Student: How does a nanobody grip a mostly helical surface where greasy and aromatic side chains lie among charged ones? It has to cover the former without stranding the latter. The target is a GSKIP domain-containing protein from Pichia.

Target sequence: MSEVFCLKEYQFIVDNYTKLKYLEPLITKIELVKSDHSSSHLKVTWIEQVSERVFVDHEGWYVNPSEKYPTFEALAMKRSGGYHVKWGEALTERLNELDQLESD

Starting nanobody: QVQLVESGGGLVQAGGSLRLSCAASGRISSNAVMGWFRQAPGKEREFVAVVFVADGFTDYAHSVKGRFTISRDNAKNTVYLQMNSLKPEDTAVYYCAVVEFSRSGDLKPYWGQGTQVTVSS

Folding the sequences together gives this model.
Amino acid sequence: MSEVFCLKEYQFIVDNYTKLKYLEPLITKIELVKSDHSSSHLKVTWIEQVSERVFVDHEGWYVNPSEKYPTFEALAMKRSGGYHVKWGEALTERLNELDQLESD
Amino acid sequence: QVQLVESGGGLVQAGGSLRLSCAASGRISSNAVMGWFRQAPGKEREFVAVVFVADGFTDYAHSVKGRFTISRDNAKNTVYLQMNSLKPEDTAVYYCAVVEFSRSGDLKPYWGQGTQVTVSS
């Protein structure tokens, strides 16, 4: 697995949850942690105020490498009940916004 | 490209039931949800229910929880909405949707044509 590929994936997630308004309320804090000596990862603070180290590889996203998920969203749904509860509202809000913008 | 065809709408008395179906054609990303949204006259489209393609998790709007059930038949690429204990407030055009998530985290929706549900008191 390329370190560059993983860093790009992590940066996409950080950008999404810090730049897209509809996603910002779903996670308390998210940071890319780069390391010279070990695997880089995301430090994710869920709404429940619990922080976890989140990794990605070619098989998916995980906190526990024996339980990998195909998307960050799938992992987040399993790790944070608060994320799960708020997600449907965030989705609807964005879909209505896109309808009004008439995405050209 | 995904095309969606809804069916099963109609007129029903309050307290009654209807079952909506939505057949999807084309390939659906595993990074997607399928589900139902509705629009009453003069209102914005609102969330009703979705199911995650990857793992089958479901989510419901508060107003329909306990009365509506979403399910998916993966073999037929079809999603269903069982609507029980219908109320006049459920009157709307119901739209099937597939919403794919882009790599940037934004949404790419595909909409059906809609099916009318009318609940008389």

Tutor: All structures and binding changes here are computed, and none is confirmed by measurement. Numbering runs sequentially along each chain, with no antibody scheme. Mutations are always in the binder, and each candidate is compared with the reference, the best design so far.

Student: The first candidate has D59E and L107G. In CDR2, Asp59 grazes the target's His84 and Gly88; in CDR3, Leu107 rests against its Tyr22, Leu91, Arg94 and Leu95. Should the pair be avoided?

Tutor: Yes, predicted binding drops, and no reliable pose emerges. Glycine removes the side chain covering that largely greasy patch, a plausible cause, though Glu59 may contribute.

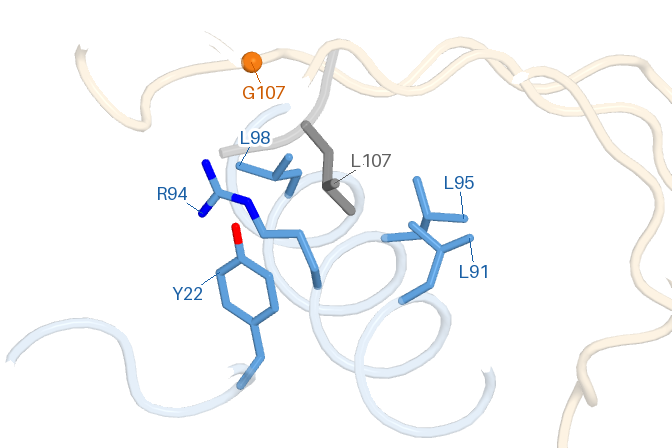
L107G beside target Tyr22, Leu91, Arg94 and Leu95, with the old side chain gray, the new residue orange and the target's residues blue. Here and below, any dashes link polar atoms that lie close in one sampled model; the text follows the consensus of the predictions, so the two can differ.

Student: Next come D106M and L107M. Asp106 forms a salt bridge with target Arg94, next to the leucine's patch. Do they weaken the interaction?

Tutor: Yes, the modelled interaction weakens, and the binder's placement is uncertain. Methionine is greasy, but it cannot pair with arginine's charge at 106 and may be too flexible at 107.

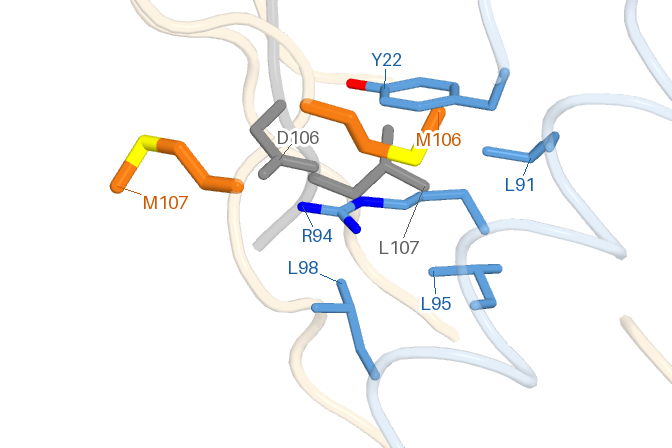
D106M and L107M near target Tyr22, Leu91, Arg94 and Leu95.

Student: D106T and L107Y replace that same salt bridge and leucine. Is binding better, or not?

Tutor: Not. It's predicted to be worse, again without a dependable pose. Threonine gives up the charge and tyrosine adds a broad ring with a polar tip; either could be responsible.

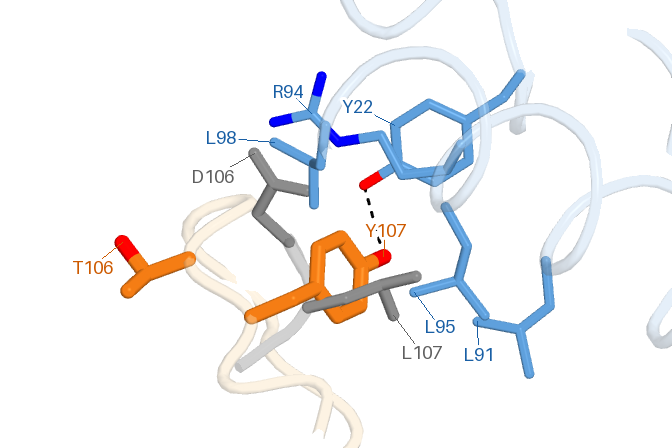
L107Y and D106T near target Tyr22, Leu91, Arg94 and Leu95.

Student: How would you characterise the impact of L107I alone, at the leucine touching target Tyr22, Leu91, Arg94 and Leu95?

Tutor: The computed bound state is stabilised, making this the reference. Ile107 trades Tyr22 for Leu98 and keeps the rest. The binder's Phe37 also gains target Thr92, and its Phe101 gains target Leu91. Branching nearer the backbone probably seats the same greasy bulk better against this helix.

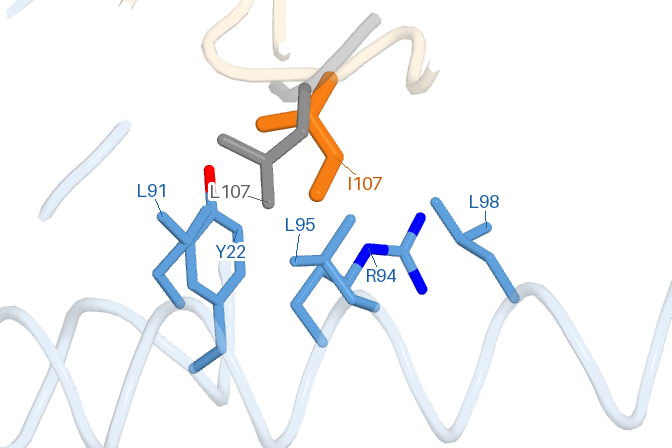
L107I among target Tyr22, Leu91, Arg94, Leu95 and Leu98.

Student: Now F57Y and S104M. Phe57 leans on target Met77, while Ser104 skims target Asn16 and Leu20. Do they undermine what the reference does well?

Tutor: Yes, they undermine it in the prediction. Tyr57 still meets Met77, Met104 only brushes the target's Phe12, Asp15, Asn16 and Leu20, and binder Phe37 loses Thr92. The added hydroxyl and longer chain apparently find nothing to grip.

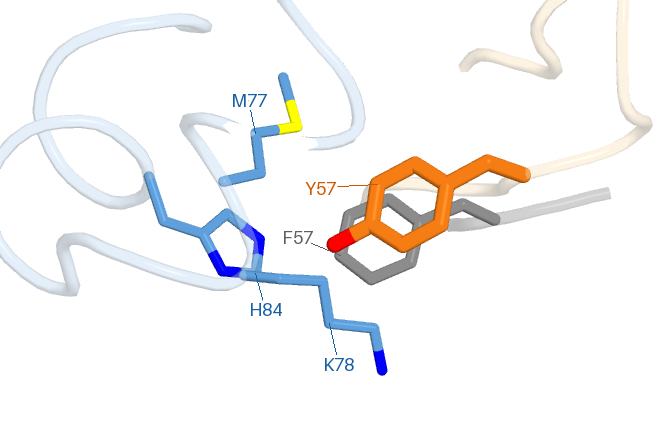
F57Y beside target Met77, Lys78 and His84.

Student: In the reference, Asp59 hydrogen-bonds to target His84, and Ser104 still skims Asn16 and Leu20. Any binding penalty from D59L with S104N?

Tutor: None; it's a predicted bonus, and both carry forward. Leu59 nestles against target Met77, His84 and Trp87, although binder Val50 loses its packing with Trp87. Asn104 stays peripheral. Covering greasy surface seems worth more than the hydrogen bond, but the mutations aren't tested separately.

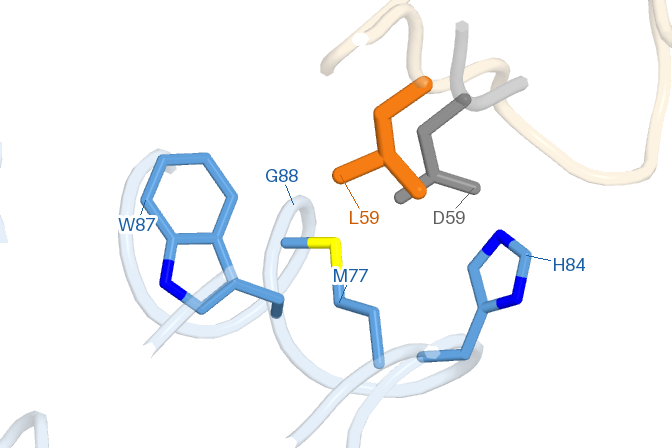
D59L beside target Met77, His84, Trp87 and Gly88.

Student: Val50 now hardly reaches target Trp87, and Asp55 sits against target Pro70. Should V50I with D55T be avoided?

Tutor: No, the pair boosts predicted binding and joins the reference. Ile50 restores packing with Trp87 and Thr55 keeps Pro70, though binder Phe47 loses a backbone hydrogen bond to target Thr92. An extra carbon may fill a gap by the tryptophan, and an uncharged neighbour may suit the proline.

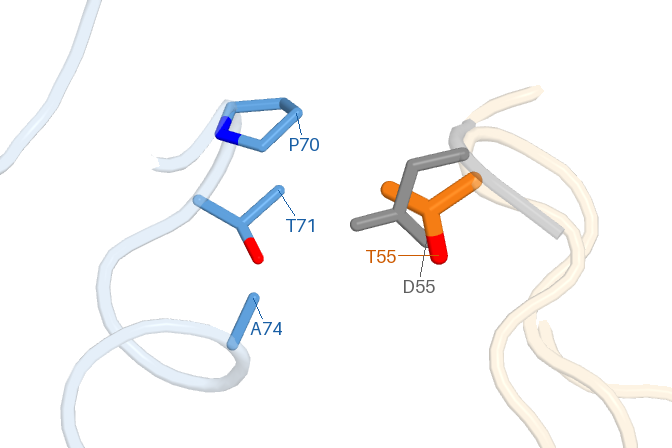
D55T near target Pro70, Thr71 and Ala74.

Student: Arg103 makes a salt bridge with target Glu9 and lies against Phe12; Gly105's backbone hydrogen-bonds to target Tyr22. Do R103F and G105E weaken the interaction?

Tutor: Yes, it is predicted to weaken greatly. Phe103 keeps Phe12, but the salt bridge and hydrogen bond vanish, and Glu105 merely grazes target Leu20. Binder Thr55 also loses Pro70. The binder's Phe101 and Ile107 gain Tyr22 and its Asp106 pairs with Arg94, apparently too little to replace those polar anchors.

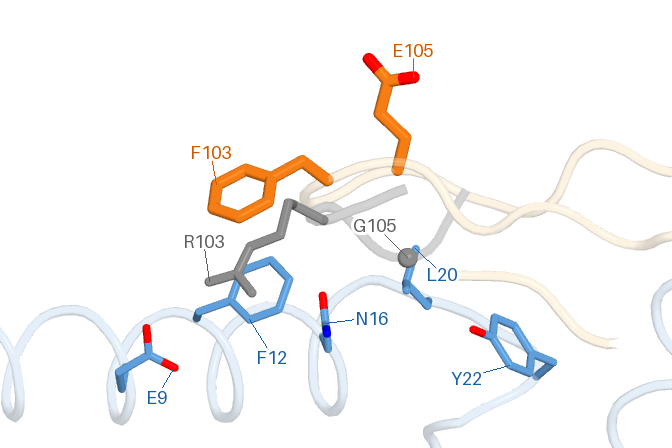
R103F and G105E near target Glu9, Phe12, Asn16, Leu20 and Tyr22.

Student: Ala54 has no lasting target contact, and Phe57 leans on target Met77. Is binding better after A54I and F57I, or not?

Tutor: Better, yes, by prediction, so this becomes the reference. Ile54 lightly touches target Thr71, Ile57 settles against target Ala74, and binder Val99 gains target Leu91. A compact branched side chain may fit beside the small alanine, though neither mutation can take sole credit.

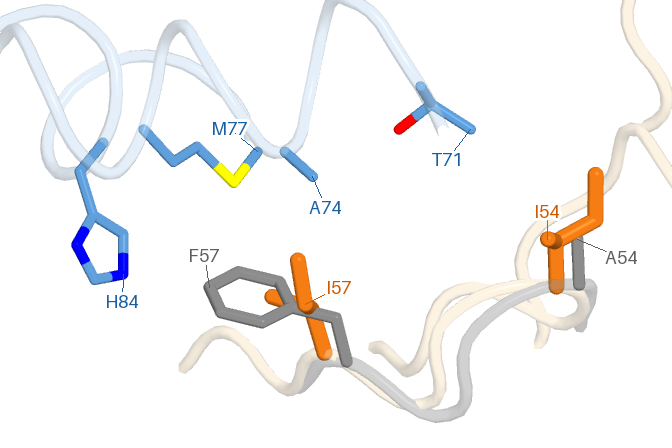
F57I and A54I near target Thr71, Ala74, Met77 and His84.

Student: In CDR1, Val33 contacts target Trp87. How would you characterise the impact of V33W?

Tutor: The modelled bound state is destabilised. Trp33 reaches the target's Met77 and Trp87, but binder Phe52 loses both, gaining Thr71 instead, and binder Ile50 loses Trp87. The big ring seems to displace neighbours that already cover this surface.

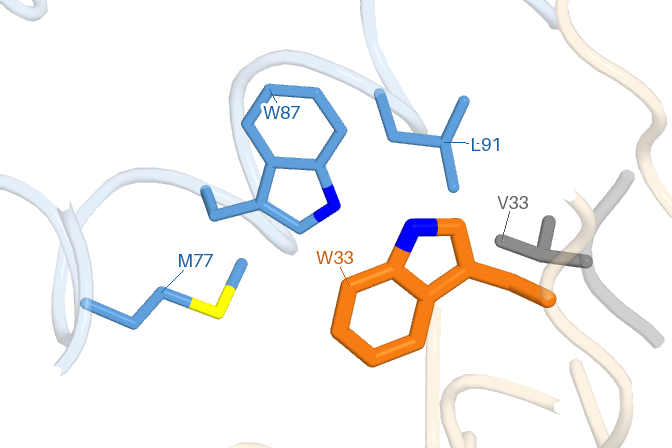
V33W beside target Met77, Trp87 and Leu91.

Student: Suppose V33W, at that same Trp87 contact, comes with V99I. Val99 touches target Leu91 and Leu95. Does this undermine the reference?

Tutor: Yes, severely, in the prediction. Trp33 displaces the same contacts, while Ile99 keeps both leucines and binder Ile54 gains target Pro70. The drop exceeds that for V33W alone, so extra bulk at 99 may worsen the crowding, though the contacts don't show how.

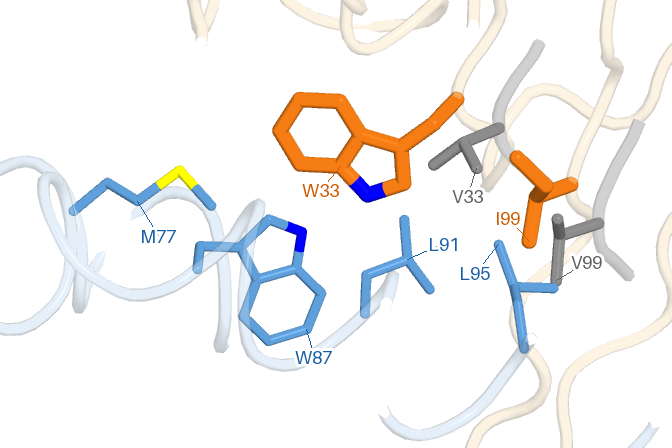
V33W and V99I near target Met77, Trp87, Leu91 and Leu95.

Student: Val33 and Ile50 both touch target Trp87. Any binding penalty from V33W with I50V?

Tutor: Yes, a large predicted penalty. Trp33 again meets Met77 and Trp87, Val50 has no stable contact, and binder Pro109 loses target Leu98. Shrinking position 50 doesn't rescue the tryptophan, and perhaps just leaves a gap.

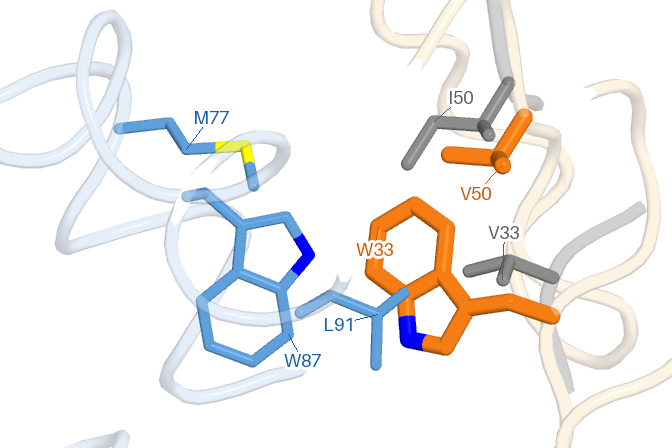
V33W and I50V near target Met77, Trp87 and Leu91.

Student: Ile50 covers target Trp87, and Phe101 covers both Trp87 and Leu91. Should I50R with F101Y be avoided?

Tutor: Yes, computed binding drops sharply, with no trustworthy pose. Putting a charge and a hydroxyl into a greasy cluster probably costs them their water without supplying partners, but their shares are unknown.

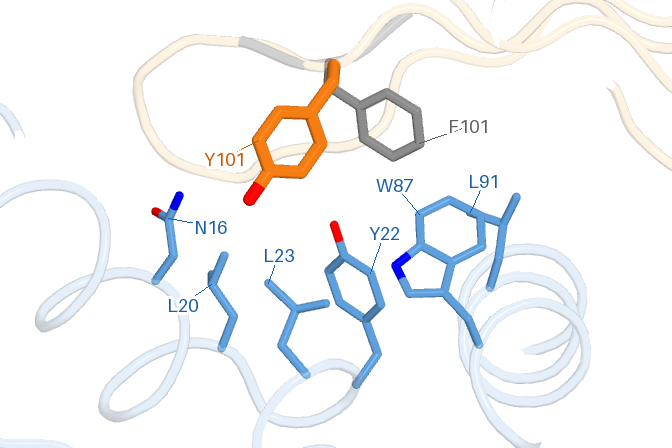
F101Y, laid onto the earlier design's pose, near target Tyr22, Leu23, Trp87 and Leu91.

Student: Phe52 lies against target Met77 and Trp87, and Ile107 against target Arg94, Leu95 and Leu98. Do F52P and I107Y weaken the interaction?

Tutor: Yes, it is expected to weaken greatly, and the binding arrangement is unresolved. Proline removes an aromatic face and constrains the backbone. Tyrosine at 107 again accompanies a loss, suggesting poor fit, though it never appears alone.

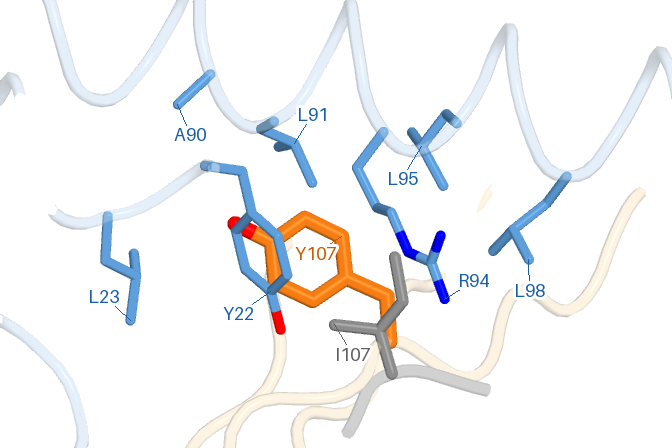
I107Y among target Tyr22, Leu91, Arg94, Leu95 and Leu98.

Student: Arg103 engages target Glu9 and Phe12, and now also Asn16 through a backbone hydrogen bond. Gly105 bonds to target Tyr22. Is binding better after R103I and G105L, or not?

Tutor: Not. It's predicted to be far worse. Ile103 only brushes Phe12 and Leu105 only brushes Tyr22. As with R103F and G105E, the polar links disappear, suggesting that this loop needs arginine's charge, glycine's backbone freedom, or both.

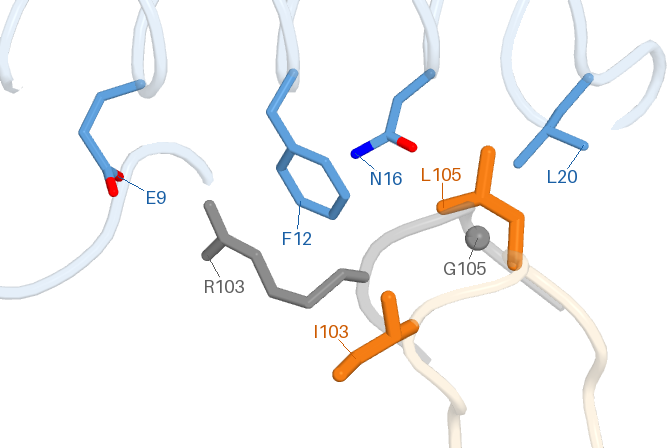
G105L and R103I near target Glu9, Phe12, Asn16 and Leu20.

Student: Thr55 skims target Pro70, Thr71 and Ala74, and Ile57 rests on Ala74. How would you characterise the impact of T55Q with I57L?

Tutor: The predicted bound state is destabilised. Gln55 hydrogen-bonds to Thr71 and Leu57 shifts to target Met77. Meanwhile binder Val99 loses Leu91, Pro109 loses Leu98, and Arg103 loses its bond to Asn16. A local gain may come at the price of the binder's overall seating.

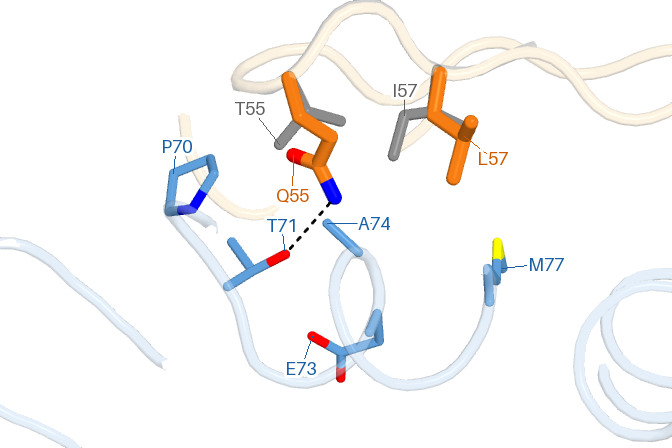
T55Q and I57L near target Pro70, Thr71, Ala74 and Met77.

Student: Which design comes out best overall?

Tutor: The one combining V50I, A54I, D55T, F57I, D59L, S104N and L107I. It is predicted to bind far better than the start, with a confidently modelled interface.

Final nanobody: QVQLVESGGGLVQAGGSLRLSCAASGRISSNAVMGWFRQAPGKEREFVAIVFVITGITLYAHSVKGRFTISRDNAKNTVYLQMNSLKPEDTAVYYCAVVEFSRNGDIKPYWGQGTQVTVSS

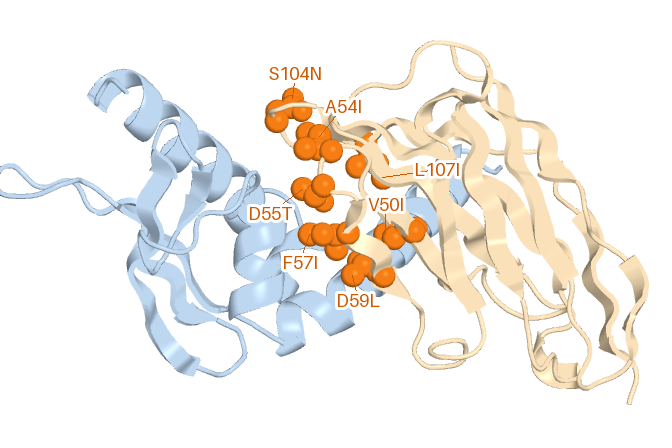
The whole final complex, with the target pale blue, the binder pale orange and side chains that differ from the start as orange spheres.

Student: So what does this target want from a binder?

Tutor: The predictions favor closely fitted greasy side chains over two neighbouring patches. Around the target's Met77 and Trp87, that means a small Val33, aliphatic Ile50 and Leu59, and aromatic Phe52 and Phe101, with Ile57 beside target Ala74. Along the target's Leu91, Leu95 and Leu98, it means Val99, Pro109 and especially Ile107, supported by framework Phe37 and Trp111.

At the edges they favor keeping the binder's polar anchors: Arg103 with target Glu9, the Gly105 backbone with Tyr22, and Arg45, never varied here, with Asn96 and Asp99. They disfavor tryptophan at 33 and, on the evidence of paired mutations, charge or hydroxyls in the Trp87 cluster, glycine or tyrosine at 107, and replacing Arg103 and Gly105 together.